# Mutational analysis of a nanobody designed against a Sphingomonas DUF3617 protein

The target was a DUF3617 family protein from Sphingomonas.

Target sequence: MAVVLPASAQAPSLRALAQIEPGRWQLRDMDDGTSRSMCVTDPRTLLQLRHATAGSCSRFVIEDAPRLSTVHYTCAGAGHGRTSITIETPRLIRITTQGLAGGLPFETRIEARRTGSCGTT

Starting nanobody (numbered sequentially, not by an antibody scheme): QVQLQESGGGLVEAGGSLRLSCLGSGLSDIIPFMGWFRQAPGKEREFVASIYTSDDYTNYADSVKGRFTISRDNAKNTVYLQMSSLKPEDTAVYYCAGPGPGNKEVWGQGTQVTVSS

Predicted structure:
């Protein structure tokens, strides 16, 4: 038997994340009320919002439940974080993330709502 | 409102040990992440160690791995840093810190650690 391990042995399809409807989402910071918009085609991008531009990050699944995903991630040289995503509906989620970014501790609490499509280009 | 206070700093010879404590007060909820940081004179503050409160998952700066241990006691609202095999380059003011309300960090006042050769 050849030693062939699946390339996707990492948990790329967490059950809660699989429910998230792709499209344009508005993310509201629950602490200061500010909002921003982003196009979500791969819900895994919501796991590393404070490290979105980090190049290489490893992920470790803490919890994989139908309506809750919790992931710890480590980005070499850029810090680490722990993100929980709770599904209220496929178009309404809560994201909490905390850890170390830019040499400082952070915690971010977001309510995210799908507002439409991302468009064709 | 959360307040943090460090204690346990002091002068110690190289190779020695110290245990720092970070007492939290005003905690209505468990802080999800706590860290130890240090700043030597004329240098930027640097990360030392951190702990996630849900499962005690820890992270360490490479410079302290194997020598320092972070831990906590939820009943006392206290986070500890056990420092062993201390070196002169560990000399710094040590701070505990965590996230706070309004996207602001909460920092303690700091405790001086001096390691003599």
């Amino acid at each position: 038997m050849a030693v062939v391990l699946p390339a996707s042995a990492q948990a790329p399809s967490l059950r809660a994340l699989a429910q998230i409807e792709p499209g344009r989402w508005q993310l509201r910071d629950m602490d200061d009320g500010t909002s921003r918009s982003m196009c979500v085609t791969d819900p895994r991008t919501l796991l590393q919002l404070r490290h979105a531009t980090a190049g290489s990050c490893s992920r470790f699944v803490i919890e994989d439940a139908p309506r809750l995903s919790t992931v710890h991630y480590t980005c070499a040289g850029a810090g680490h974080g722990r993100t929980s995503i709770t599904i209220e509906t496929p178009r309404l989620i809560r994201i909490t993330t905390q850890g170390l970014a830019g040499g400082l501790p952070f915690e971010t609490r977001i309510e995210a709502r799908r507002t439409g499509s991302c468009g064709t280009t | 409102q959360v307040q943090l206070q460090e204690s346990g700093g002091g002068l110690v010879e190289a190779g020695g040990s110290l245990r720092l404590s970070c007492l939290g007060s005003g905690l209505s909820d468990i802080i999800p992440f706590m860290g130890w940081f240090r700043q030597a004179p004329g240098k930027e503050r640097e990360f030392v160690a951190s702990i996630y409160t849900s499962d005690d998952y820890t992270n360490y700066a490479d410079s302290v791995k194997g020598r320092f241990t972070i831990s906590r006691d939820n009943a006392k609202n206290t986070v500890y840093l056990q420092m062993s095999s201390l070196k002169p380059e560990d000399t710094a003011v040590y701070y505990c810190a965590g996230p706070g309300p309004g996207n602001k960090e909460v920092w303690g006042q700091g405790t001086q650690v001096t390691v003599s050769s």

All structures and effects described here were computed by a predictive model, and none was measured.

## 1. D55Q, G102R and E105W

Together, D55Q, G102R and E105W were predicted to diminish binding sharply. In the starting nanobody, Asp55 in CDR2 formed a salt bridge with target Arg82. In CDR3, Gly102 grazed target Asp31, and Glu105 lay against target Leu104 and Pro105. The candidate could not be placed reliably on the target, so the lost charge pair and the added bulk both remained possible causes.

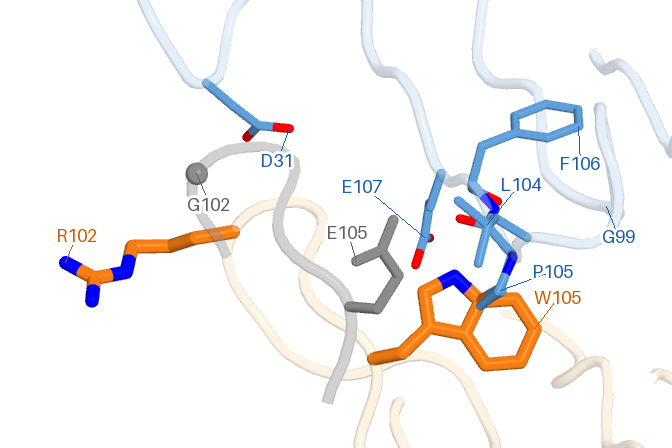
E105W and G102R near target Asp31, Leu104 and Pro105, with old side chains in gray, new ones in orange and target residues in blue. The close-ups each come from a single predicted structure, whose polar contacts are dashed; the text counts only contacts that most of the models share.

## 2. P99Y and G102S

Predicted affinity fell steeply with the CDR3 mutations P99Y and G102S. Binder Pro99 had rested against target Phe106 and Glu107, and the candidate yielded no dependable complex. A large tyrosine may have fitted poorly in place of the compact proline, although its effect was not separated from that of G102S.

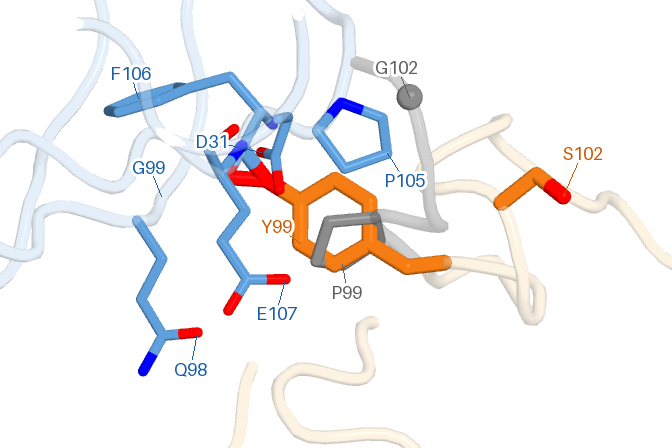
P99Y and G102S beside target Asp31, Phe106 and Glu107.

## 3. P32K

The CDR1 mutation P32K was predicted to boost binding greatly, and this candidate became the running best. Proline had contacted target Gln98 and Glu107, whereas lysine contacted only Gln98. The gains lay elsewhere: binder Pro99 now met target Pro105, and binder Trp107 met target Leu104. Since the lysine formed no salt bridge, removing the rigid proline may have helped by letting the nanobody settle differently.

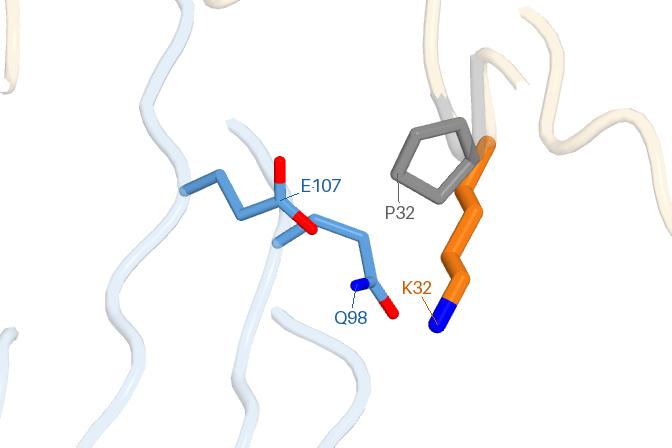
P32K with target Gln98 and Glu107.

## 4. I31L, P101S and G102S

Adding I31L, P101S and G102S left predicted affinity essentially unchanged, and they were not retained. Binder positions 31 in CDR1 and 101 in CDR3 had no consistent target partner before or after. Ser102, like the glycine, only brushed target Asp31, in keeping with the neutral result.

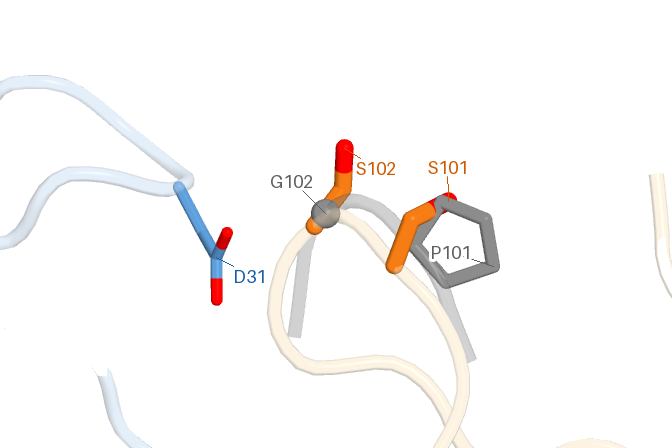
G102S and P101S near target Asp31.

## 5. D55L

On its own, D55L was expected to reduce affinity severely. Leucine could not replace the salt bridge to target Arg82 and found no other lasting contact. Binder Phe37 also lost target Pro105, and binder Trp107 lost target Leu104. The aspartate therefore appeared to help hold the wider interface in position.

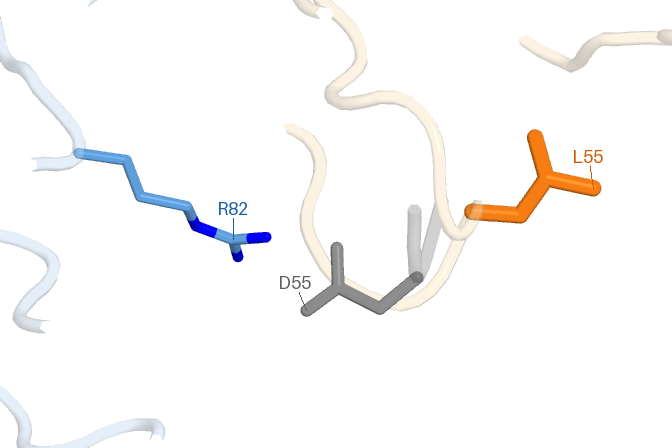
D55L beside target Arg82.

## 6. Y52T

The CDR2 mutation Y52T caused a large fall in predicted affinity. The tyrosine had lain across target His72, His80, Arg82, Gln98 and Gly99, hydrogen bonding to His80 and the Gln98 backbone. With threonine, the binding orientation became uncertain, probably because a short, branched side chain could not cover the same surface.

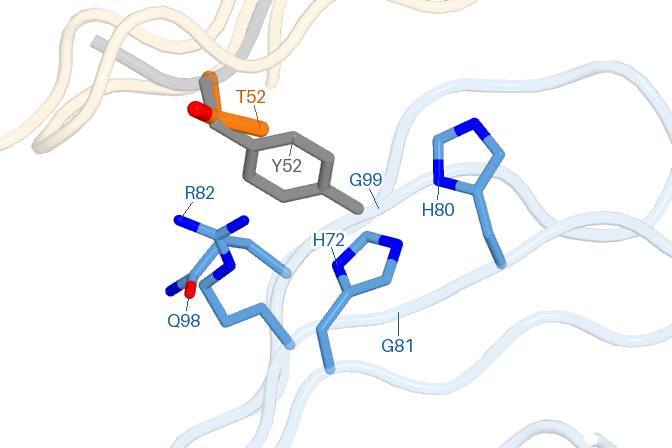
The Y52T variant laid onto the earlier design's pose, with target His72, His80, Arg82 and Gln98.

## 7. Y52F and N59D

Pairing Y52F with N59D in CDR2 was predicted to diminish binding. Binder Phe52 kept most of the ring contacts but, lacking a hydroxyl, lost the tyrosine's hydrogen bonds. Binder Asp59 stayed against target His80 and added a hydrogen bond to it, while binder Lys32 lost target Gln98. The missing hydroxyl, the new negative charge or both could have been responsible.

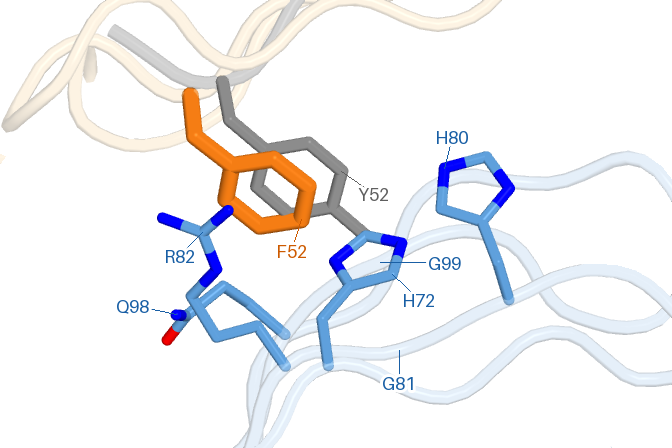
Y52F among target His72, His80, Arg82 and Gln98.

## 8. N59G, G98N and E105L

With N59G, G98N and E105L, predicted affinity fell far below the running best. Glycine at binder position 59 gave up the contact with target His80. In CDR3, Asn98 remained only marginally in touch with target Pro105, and Leu105 preserved the glutamate's contacts with target Leu104 and Pro105. Binder Asn103 traded hydrogen bonds to target Asp29 and Asp32 for one to the target Glu107 backbone. These losses may have contributed, but no single mutation could be blamed.

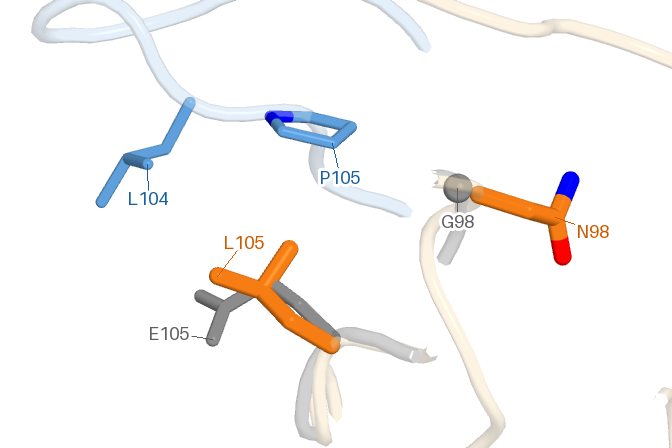
E105L and G98N beside target Leu104 and Pro105.

## 9. F33P

In CDR1, F33P was expected to reduce affinity drastically. The phenylalanine had covered target His80, Gln98, Gly99 and Pro105, and no credible binding arrangement emerged without it. Proline removes the aromatic surface and restricts the backbone, either of which might explain the result.

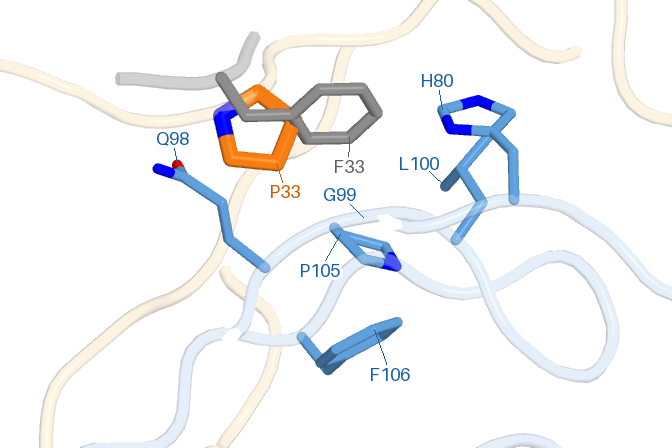
F33P facing target His80, Gln98, Gly99 and Pro105.

## 10. Y57E

Predicted affinity fell when Y57E was introduced into CDR2. The tyrosine had leaned on target His72, whereas glutamate only skimmed that residue and target Arg82. No salt bridge formed, suggesting that a negative charge merely near the arginine was a poor substitute for the ring contact.

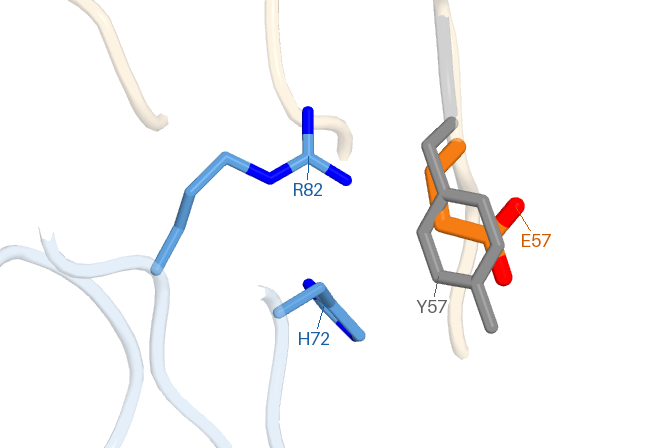
Y57E with target His72 and Arg82.

## 11. S50H

S50H was predicted to diminish binding strongly. This CDR2 serine had been in light contact with target His80, and the histidine candidate had no well-defined position on the target. Crowding by the larger side chain was a plausible, though unconfirmed, explanation.

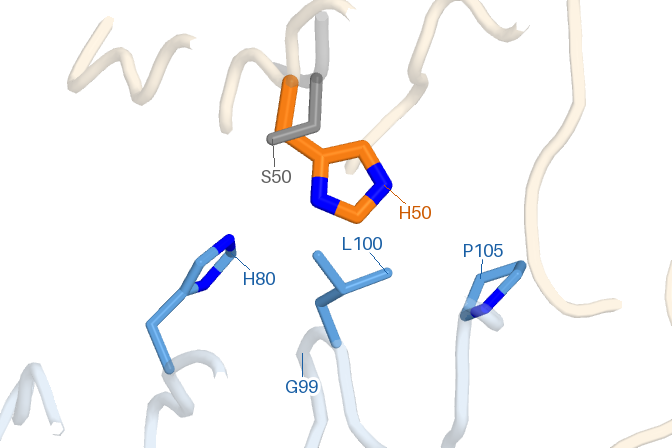
S50H near target His80, Gly99, Leu100 and Pro105.

## 12. Y52F and S54Y

Combining Y52F with S54Y was expected to enhance affinity, and both joined P32K in the running best. Binder Ser54 had scarcely reached target Arg82, but tyrosine lay against target Arg82 and Gln98 and hydrogen bonded to the latter. Binder Phe52 lost its predecessor's hydrogen bonds yet kept the ring contacts and added target Gly81.

Binder Asp55 exchanged its salt bridge for a hydrogen bond to target His72, and framework Phe47 reached target His80. Binder Phe33 and Pro99 lost target Gln98 and Pro105, respectively. The new tyrosine contacts offered a likely explanation for the gain, although neither mutation was tested alone.

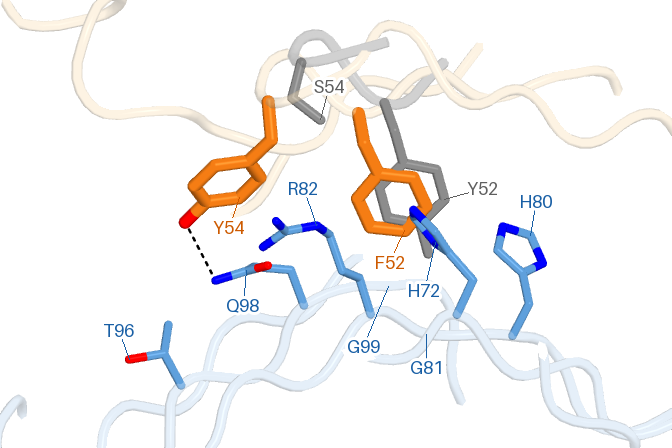
Y52F and S54Y against target His72, His80, Arg82 and Gln98.

## 13. I30Y and F52Y

The candidate carrying I30Y and the reversion F52Y showed a fall in predicted affinity. Position 30 in CDR1 lost its faint contact with target Glu107. Binder Tyr52 regained its hydrogen bond to target His80, and the salt bridge of binder Asp55 returned. However, binder Tyr54 lost its contact with target Arg82 and its hydrogen bond to target Gln98, and binder Phe47 left target His80. The two CDR2 tyrosines may have favored incompatible arrangements, though I30Y could also have contributed.

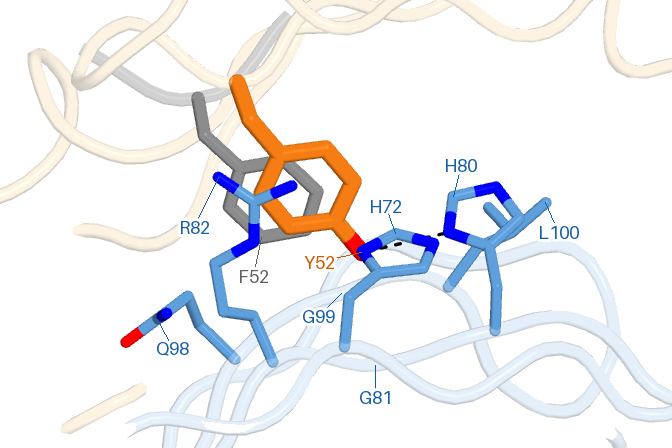
F52Y with target His72, His80, Arg82 and Gln98.

## 14. F52Y, N59L and A97M

F52Y, N59L and A97M were jointly predicted to diminish binding severely. Binder Phe52 and Asn59 had both contacted target His80, while Ala97 in CDR3 lay just within reach of target Pro105. The modelled complex was too uncertain for its contacts to explain the loss.

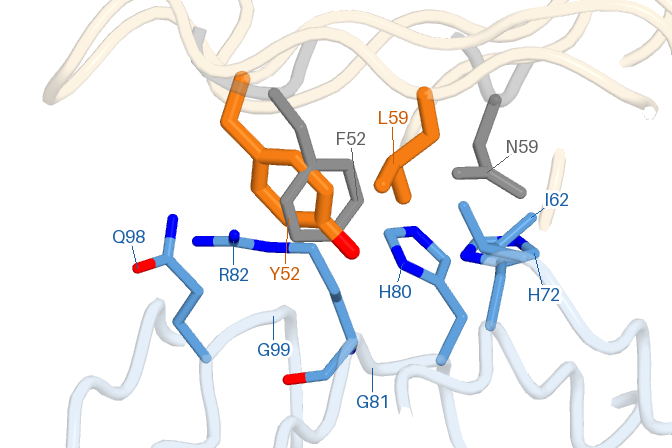
F52Y and N59L near target Ile62, His72, His80 and Arg82.

## 15. I30L and A97P

A steep fall in predicted affinity followed I30L and A97P. Binder Leu30 no longer grazed target Glu107, and Pro97 stayed at the fringe of target Pro105. Binder Phe33 regained target Gln98 and binder Asp55 its salt bridge, but CDR3 loosened: Pro99 lost target Phe106 and Glu107, and Asn103 lost its hydrogen bond to target Asp29. A proline at the base of the loop may have distorted it.

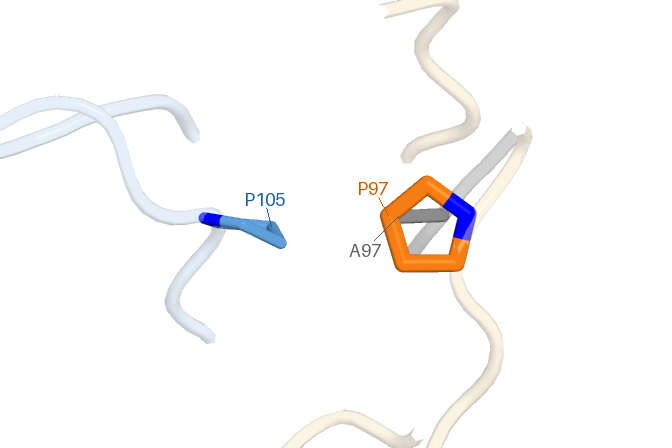
A97P beside target Pro105.

## 16. F33Y, P99A and G100L

The combination of F33Y, P99A and G100L was predicted to boost binding and became the running best. Binder Tyr33 added a hydrogen bond to target His80 and still covered His80, Gly99 and Pro105, though no longer target Leu100. Binder Ala99 kept target Phe106 and met Pro105 in place of Glu107. The new leucine only brushed target Glu107, where glycine had made no persistent contact.

Further along CDR3, Pro101 reached target Arg109, and the Gly102 backbone hydrogen bonded to target Asp31 and the target Glu107 backbone. Binder Asn103 released target Asp29 and Asp32. Both the added hydroxyl and closer pairing of the loop with the target strand may have helped.

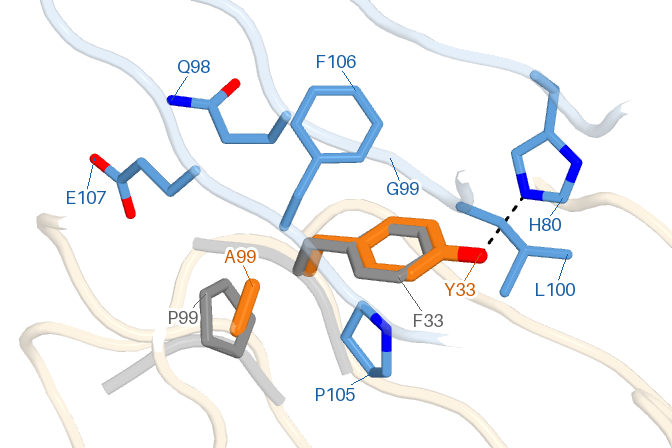
F33Y and P99A with target His80, Pro105, Phe106 and Glu107.

## 17. Y33A and Y57S

Y33A with Y57S was expected to reduce affinity greatly. Binder Tyr33 had engaged target His80, Gly99 and Pro105, and binder Tyr57 had rested on target Phe60 and His72. No reliable complex was obtained with the small replacements, consistent with the earlier losses when either ring was removed.

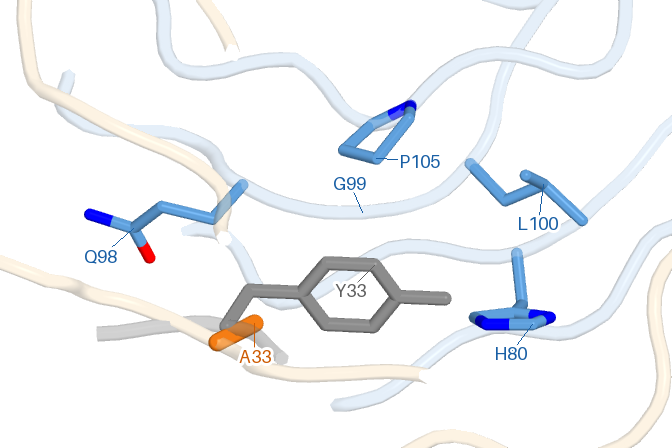
Y33A, with the variant laid onto the earlier design's pose, near target His80, Gly99 and Pro105.

## 18. E105M

Predicted affinity held about level with E105M, which was not carried forward. The binder's glutamate had contacted target Pro105, and methionine contacted target Leu104 instead. The negative charge thus seemed dispensable, with one long side chain serving about as well as the other.

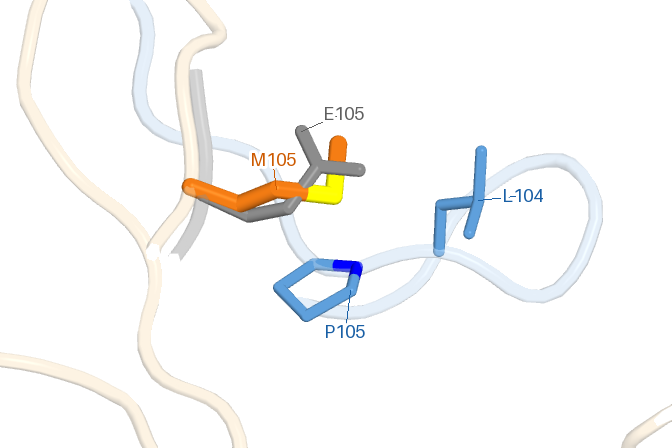
E105M beside target Leu104 and Pro105.

## Final design and target preferences

Candidate 16 was the best overall, carrying P32K, F33Y, Y52F, S54Y, P99A and G100L. Its interface was modelled with confidence, and its predicted affinity was far above that of the starting nanobody.

Final sequence: QVQLQESGGGLVEAGGSLRLSCLGSGLSDIIKYMGWFRQAPGKEREFVASIFTYDDYTNYADSVKGRFTISRDNAKNTVYLQMSSLKPEDTAVYYCAGALPGNKEVWGQGTQVTVSS

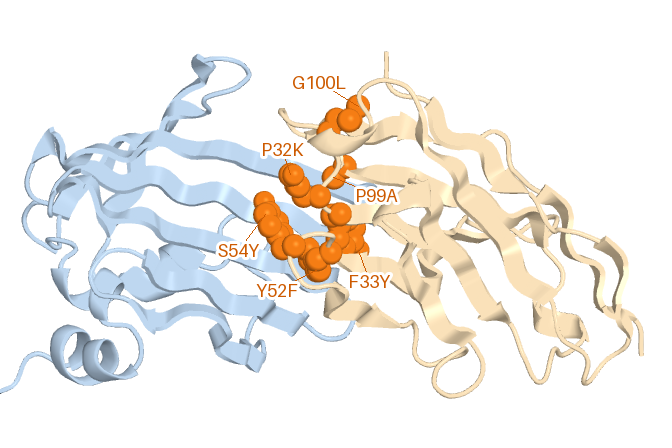
The final complex, with the target in pale blue, the binder in pale orange and side chains that differ from the start as orange spheres.

The predictions favored aromatic side chains at binder positions 33, 52, 54 and 57, spread over the target strands bearing His72, His80, Arg82, Gln98 and Pro105. The best combination had phenylalanine at 52 and tyrosine at the others. Around these, the binder retained the small polar Ser50 and Asn59 by target His80, the acidic Asp55 by target His72, and framework Phe37 and Phe47 against target Leu100. Lysine was strongly preferred to proline at binder position 32. In CDR3, the favored design had a small residue at 99 and backbone hydrogen bonds to target Glu107, while position 105 accepted glutamate or methionine.

The predictions argued against removing the rings at binder positions 33, 52 or 57, replacing Asp55 with leucine, or enlarging Ser50 to histidine. Replacing binder Asn59 or Ala97 and placing tyrosine at 99 also accompanied lower predicted affinity, but these were tested only alongside other mutations.